The target is the bacterial nucleoid-associated protein AUJ55_10525, or possibly one domain of it: MQKKMTDLQDELGQREVEGQAGGGQVSVRINGKREVLKVSIDPALVQDGDVAFLEDMVAAALNDGLTKVDEINKEAMSGLAGGLNIPGMNMPGFPF

The starting nanobody, numbered sequentially along its chain: QVQLVESGGGSVQAGGSLRLSCAASGYTSGIVAIAWFRQAPGKGDERVAVIRIESGSTNYADSVKGRFTISQDNAKNTVYLQMNSLKPEDTALYYCASLSDTRGGKLVMNWGQGTQVTVSS

This is the structural model for those sequences.
């Protein structure tokens, strides 16, 4: 169990997702360990001068990315749980 | 959770006008802002106009300022883009997007399939 969890953590850290908002005008790269690797903002949004909209776009891109991380975490946990019944696997605060 | 349907696109001659509609359905009480974007061939997406639903405040891209007007009809959950003095460079796929505050404070973006606007010289 502990070795499988350690291997899963290593594997999740190697997987990346891209969260996006506004057709990709804001994008963020996040790994399976929920570490933000890069934020990319189209300069045209900065030139618009609408800081409130830009902030909202960044939040939306982050949430999109975190939802995708949840999906890859569920797939990884489904592979592990397919042979085991592990109560509390979805609990907040567990690394998954 | 929010669905958006655009309408009102079509072909017009330069100098003409069109009015686009963005009809929202689903969890509309959480919508914070509606924006219009356009995607022209060979160019990246451009944010055209934004309206914040509660305050009614607006912001426009310089390329459309003075020619386009964004407005809302909250009773119909619809946002409009009035496009006047159209130019051939306004030719693009126009789509609306919502920024929505889901229950629990999570901000998400939804977008429609778009409506084509073609402006001939």
């Amino acid at each position: 169990m502990q070795k499988k969890m350690t291997d899963l953590q290593d594997e999740l850290g190697q997987r990346e997702v891209e969260g996006q908002a506004g057709g990709g005008q804001v994008s963020v790269r996040i790994n399976g360990k929920r570490e933000v690797l890069k934020v990319s903002i189209d300069p045209a949004l900065v030139q618009d001068g609408d800081v409130a909209f830009l902030e909202d776009m960044v939040a939306a891109a982050l949430n999109d990315g975190l939802t995708k991380v949840d999906e890859i975490n569920k797939e990884a946990m489904s592979g592990l749980a397919g042979g085991l019944n592990i109560p509390g696997m979805n609990m907040p605060g567990f690394p998954f | 959770q929010v669905q958006l349907v655009e309408s009102g696109g079509g072909s017009v001659q330069a100098g003409g006008s069109l009015r686009l509609s963005c009809a929202a359905s689903g969890y509309t009480s959480g919508i914070v802002a509606i924006a219009w974007f356009r995607q022209a061939p060979g160019k990246g997406d451009e944010r055209v106009a934004v309206i914040r639903i509660e305050s009614g405040s607006t912001n426009y891209a310089d390329s459309v300022k003075g020619r386009f007007t964004i407005s809302q009809d909250n009773a119909k959950n619809t946002v409009y883009l009035q496009m006047n003095s159209l130019k051939p460079e306004d030719t693009a796929l126009y789509y609306c997007a919502s920024l929505s505050d889901t229950r629990g404070g999570k901000l998400v973006m939804n977008w429609g399939q778009g409506t084509q606007v073609t402006v001939s010289s």

All the structures and binding effects we discuss are computed predictions, not laboratory measurements.

## Variant 1

Under R52→V + L99→Y + L107→Y, predicted affinity drops sharply. In the parent, CDR2's R52 forms a salt bridge with target D56. In CDR3, L99 rests against target F53 and D56, while L107 touches D56 and A59 and hydrogen-bonds through its backbone to N63. The variant has no reliable pose, and we cannot single out a swap. We keep the parent.

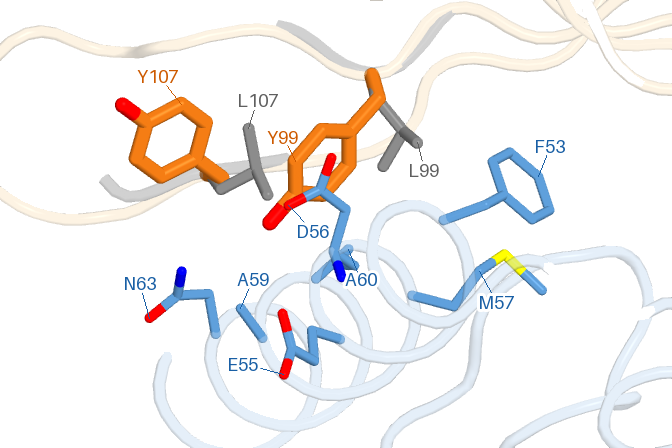
L99→Y + L107→Y overlaid on the parent's pose near F53, D56 and N63, with old side chains gray, new ones orange and target residues blue. Each close-up shows one of several predicted models, with close polar atoms joined by dashes; the text counts only contacts that most of the models share.

## Variant 2

L99→Y alone gives a large predicted affinity loss, so the parent stays. Again no convincing pose emerges. Replacing the leucine beside target F53 and D56 is enough to upset this particular background, though the contacts don't tell us why.

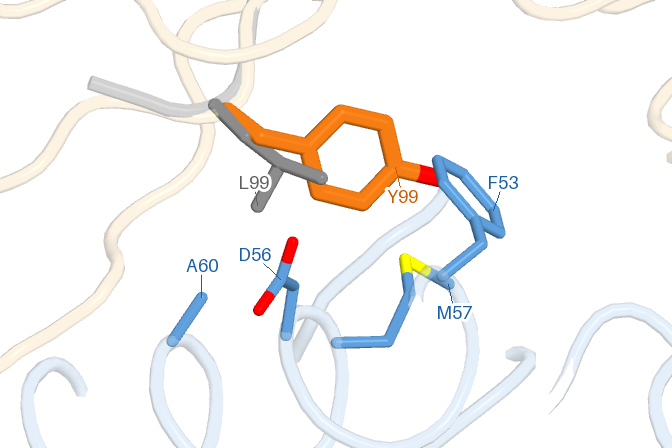
L99→Y overlaid on the parent's pose, near target F53, D56, M57 and A60.

## Variant 3

The V50→E + K106→Q variant's predicted affinity decreases steeply, and we drop it. The parent's V50, in CDR2, lies against target F53; its K106, in CDR3, touches target N63 and hydrogen-bonds to T67. The new pose is uncertain. A carboxylate between target F53 and acidic D50 is plausibly costly, but either swap could be responsible.

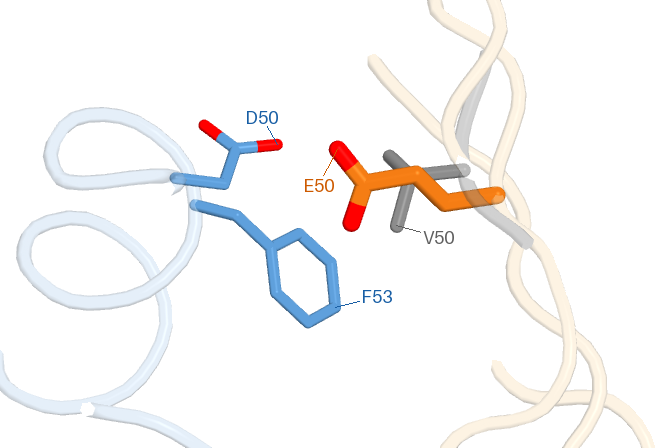
V50→E beside target D50 and F53.

## Variant 4

Introduce L99→F + L107→M and you get an improvement in predicted binding. F99 keeps leucine's contacts and also reaches target M57 and A60. M107 likewise keeps its predecessor's contacts and adds A60. Despite smaller contact losses and gains elsewhere, ring and flexible chain together seem to cover this helix's nonpolar face more fully. This becomes the parent.

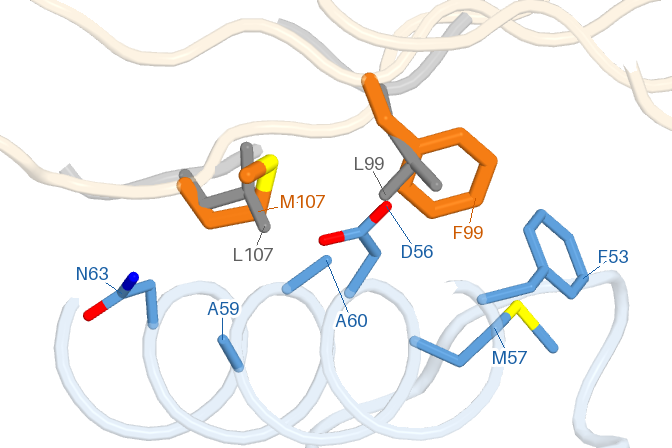
L99→F + L107→M against target F53, D56, M57, A59, A60 and N63.

## Variant 5

Under A33→N, predicted affinity holds roughly steady. This CDR1 alanine only grazes target D56, whereas asparagine hydrogen-bonds to it and leans on F53. Meanwhile, binder R52 loses contact with target A52. The new bond may merely repay the cost of taking polar groups out of water. The parent is unchanged.

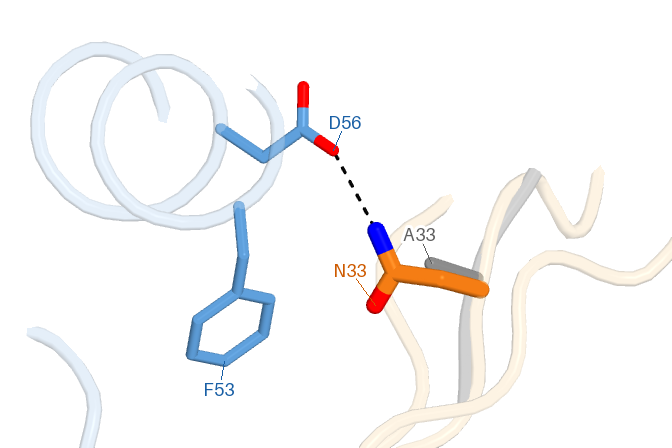
A33→N beside target F53 and D56.

## Variant 6

With F99→W, we see a large predicted loss, and F99 stays. Phenylalanine nestles among target F53, D56, M57 and A60, but tryptophan yields no dependable pose. Its fused rings are probably too bulky for that space.

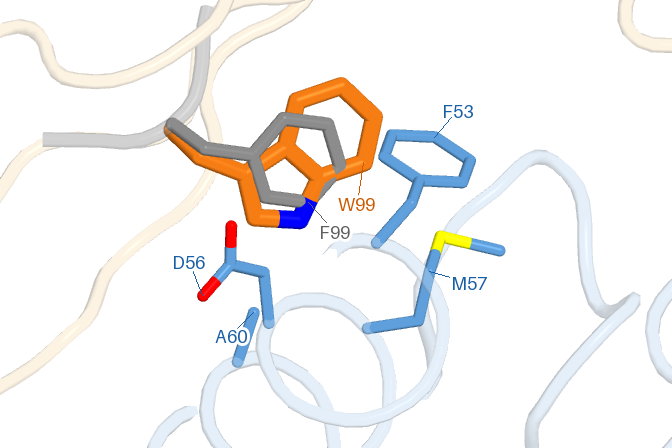
F99→W among target F53, D56, M57 and A60.

## Variant 7

The M109→E variant's predicted affinity increases. At this CDR3 position, methionine only touches target A21. Glutamate preserves that contact and adds a hydrogen bond to the backbone of G22, apparently giving the target's loop a polar partner that methionine couldn't supply. We carry E109 forward.

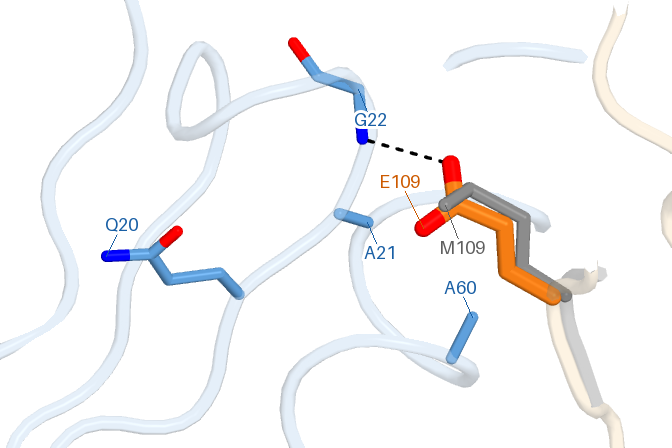
M109→E near target Q20, A21, G22 and A60.

## Variant 8

Introduce V50→I and predicted binding declines. Both side chains meet target F53, but the pose shifts. Binder A35 loses F53, and framework F37 loses both F53 and M57. New contacts, including a salt bridge from binder R52 to target D50, evidently don't compensate. One extra carbon seems enough to disturb the fit, so we keep valine.

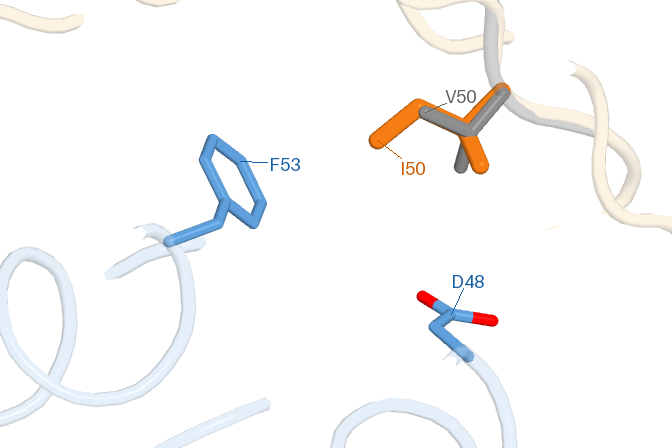
V50→I near target D48 and F53, with the parent laid onto the new pose.

## Variant 9

Under R52→G + F99→A, expected affinity plunges, and the parent stands. We remove both the arginine that pairs with target D56 and the ring covering F53, M57 and A60. No credible pose remains. Both losses could matter, and this variant can't separate them.

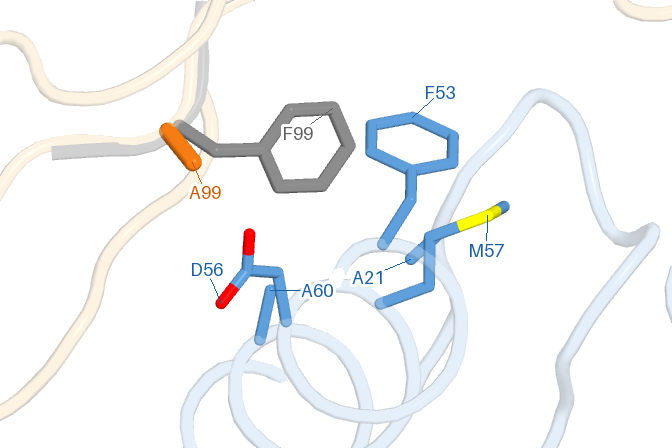
F99→A overlaid on the parent's pose, near target F53, D56, M57 and A60.

## Variant 10

V108→E + E109→D brings a predicted affinity loss and is set aside. CDR3 position 108 just brushes target A60 with either residue. D109 retains the A21 contact and the G22 backbone bond, and even adds A60. The contacts don't explain the decline.

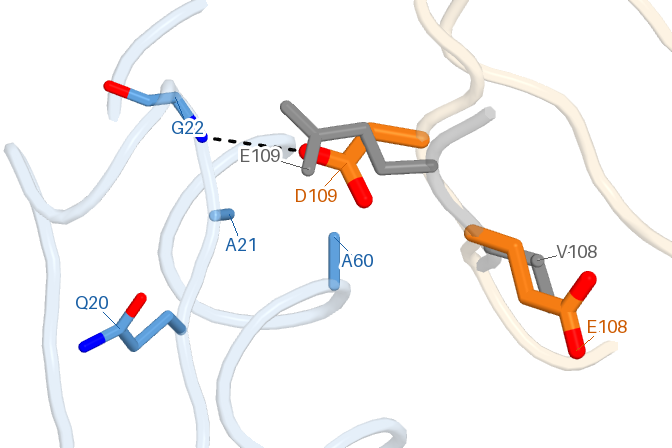
V108→E + E109→D near target Q20, A21, G22 and A60.

## Variant 11

The N59→K + E109→Y variant's computed affinity decreases greatly. In CDR2, lysine turns asparagine's simple contact with target D50 into a salt bridge. Y109 touches target A21 and A60 but gives up the G22 hydrogen bond, and framework R47 shifts its packing from target D48 to D50. The missing bond may contribute, though neither swap is isolated. We retain the parent.

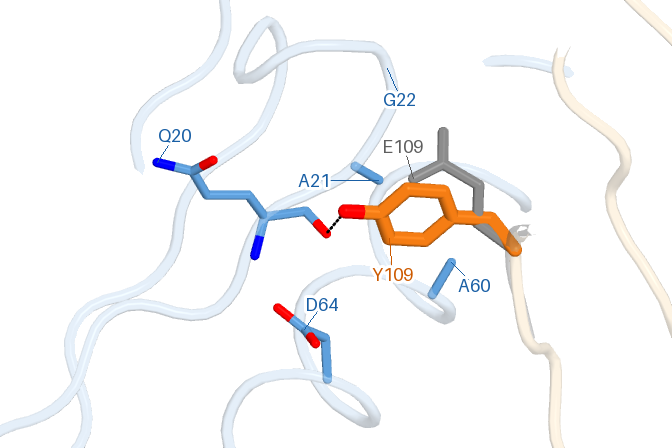
E109→Y near target A21, G22, A60 and D64.

## Variant 12

Introduce M107→Y and you get weaker predicted binding, so methionine remains. Tyrosine keeps the backbone bond to target N63 and adds a hydrogen bond to D56, while binder K106 bonds to target T67. But contact with A60 disappears. Close nonpolar fit seems more valuable here than extra hydrogen bonds.

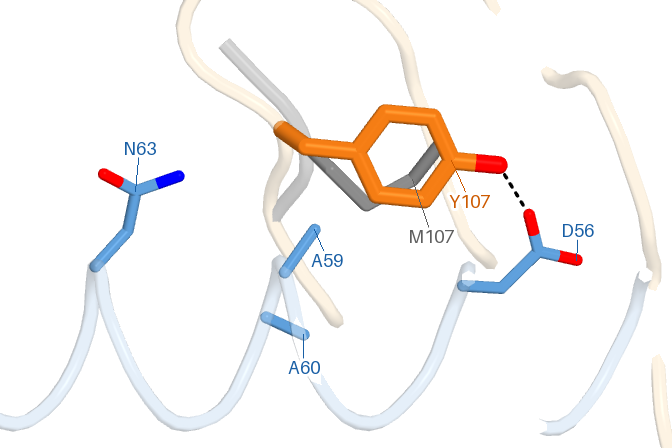
M107→Y against target D56, A59, A60 and N63.

## Variant 13

Under R52→N + K106→P, predicted affinity falls a long way, and we discard the variant. Its pose cannot be trusted. Asparagine lacks the charge for a salt bridge with target D56, and proline constrains the CDR3 backbone where lysine meets target N63. Either could do the damage.

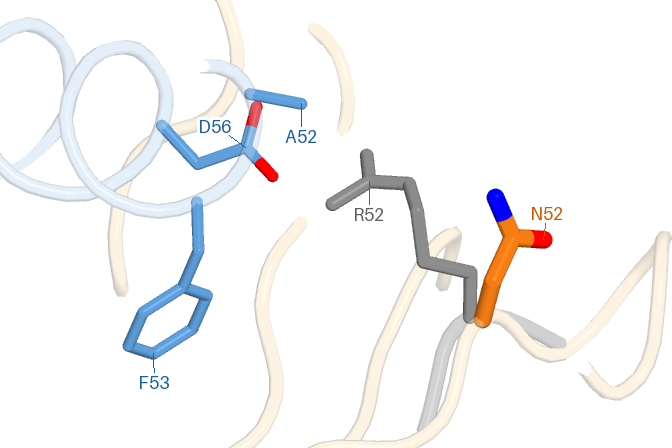
R52→N overlaid on the parent's pose, near target A52, F53 and D56.

## Variant 14

A33→N + F99→Y + D101→R delivers a predicted gain and becomes the parent. N33 again hydrogen-bonds to target D56 and touches F53. Y99 holds F53, M57 and A60 but releases D56. In CDR3, D101 has no persistent target contact, while R101 skims D56, perhaps offering a friendlier charge.

We can't credit any one swap. Notice that A33→N was neutral on an earlier parent, and Y99 was strongly unfavorable in the starting design. The surrounding sequence appears to matter.

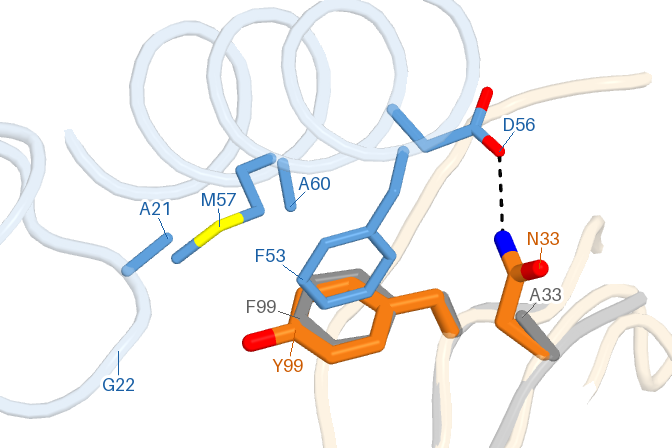
A33→N + F99→Y near target F53, D56, M57 and A60.

## Variant 15

The M107→N variant's predicted affinity decreases. Asparagine keeps target A59 and the backbone bond to N63 but no longer reaches D56 or A60, although binder Y99 now touches D56. A short polar side chain probably leaves too much helix uncovered. We stay with M107.

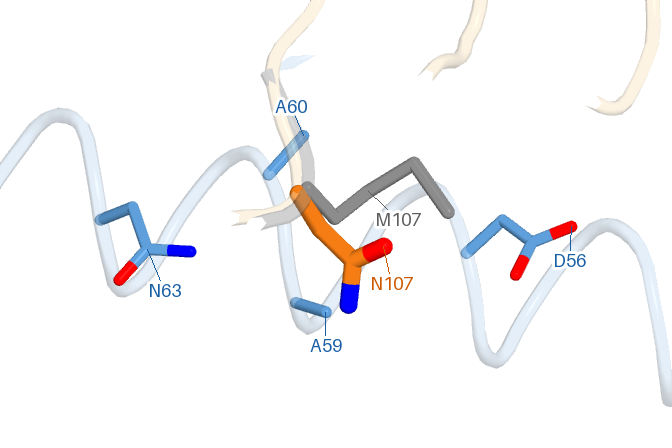
M107→N beside target D56, A59, A60 and N63.

## Variant 16

Introduce V50→M + V108→L and modelled binding declines, leaving the parent in place. M50 still meets target F53, and L108 only skirts A60 and N63. Binder N59 loses its hydrogen bond to the backbone of target D48. Crowding at position 50 would echo the isoleucine result, but L108 may also contribute.

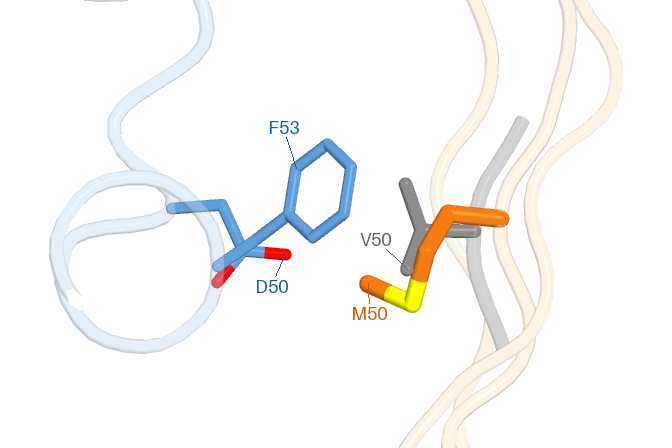
V50→M beside target D50 and F53.

## Variant 17

Under Y99→H, predicted affinity stays about level. Histidine keeps target F53 and picks up D56 but lets go of M57 and A60, and binder F37 also loses M57. A smaller ring apparently suffices in this background, with no clear advantage. Y99 stays.

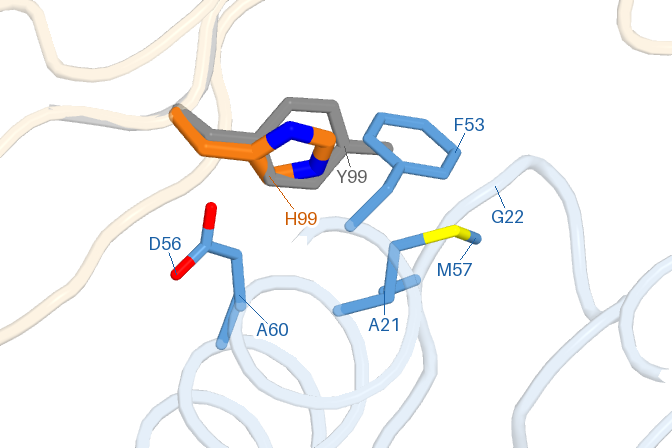
Y99→H near target F53, D56, M57 and A60.

## What this target wants

Our best design is variant 14, with a confidently modelled interface and far stronger predicted binding than the start. It carries A33→N + L99→Y + D101→R + L107→M + M109→E.

Its sequence is: QVQLVESGGGSVQAGGSLRLSCAASGYTSGIVNIAWFRQAPGKGDERVAVIRIESGSTNYADSVKGRFTISQDNAKNTVYLQMNSLKPEDTALYYCASYSRTRGGKMVENWGQGTQVTVSS

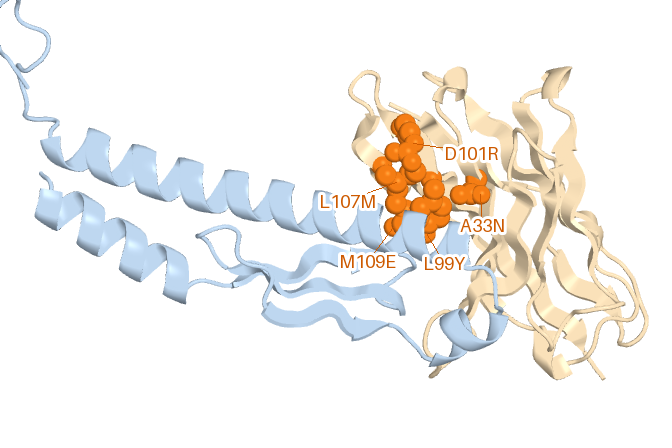
The final complex, with the target pale blue, the binder pale orange and side chains that differ from the start as orange spheres.

The predictions favor a snug enclosure around target F53, built from binder N33, A35, F37, R47, V50 and Y99. Position 50 does best as valine, and 99 as a single aromatic ring, with tyrosine depending on context. At 107, they favor flexible, nonpolar methionine spanning target D56, A59 and A60.

Polar partners surround this core. Binder R52 and N33 engage target D56, R47 pairs with D48, and K106 bonds to T67. D45 bonds to target Q25, N59 to the D48 backbone, and E109 to the G22 backbone. Of these partners, only E109 shows a predicted benefit as a lone swap.

The predictions argue against tryptophan at 99, larger residues at 50, and tyrosine or asparagine at 107. Replacing R52 or K106 also fares badly, though always alongside other swaps. Above all, they disfavor trading close packing on the target's helix for an extra hydrogen bond or salt bridge.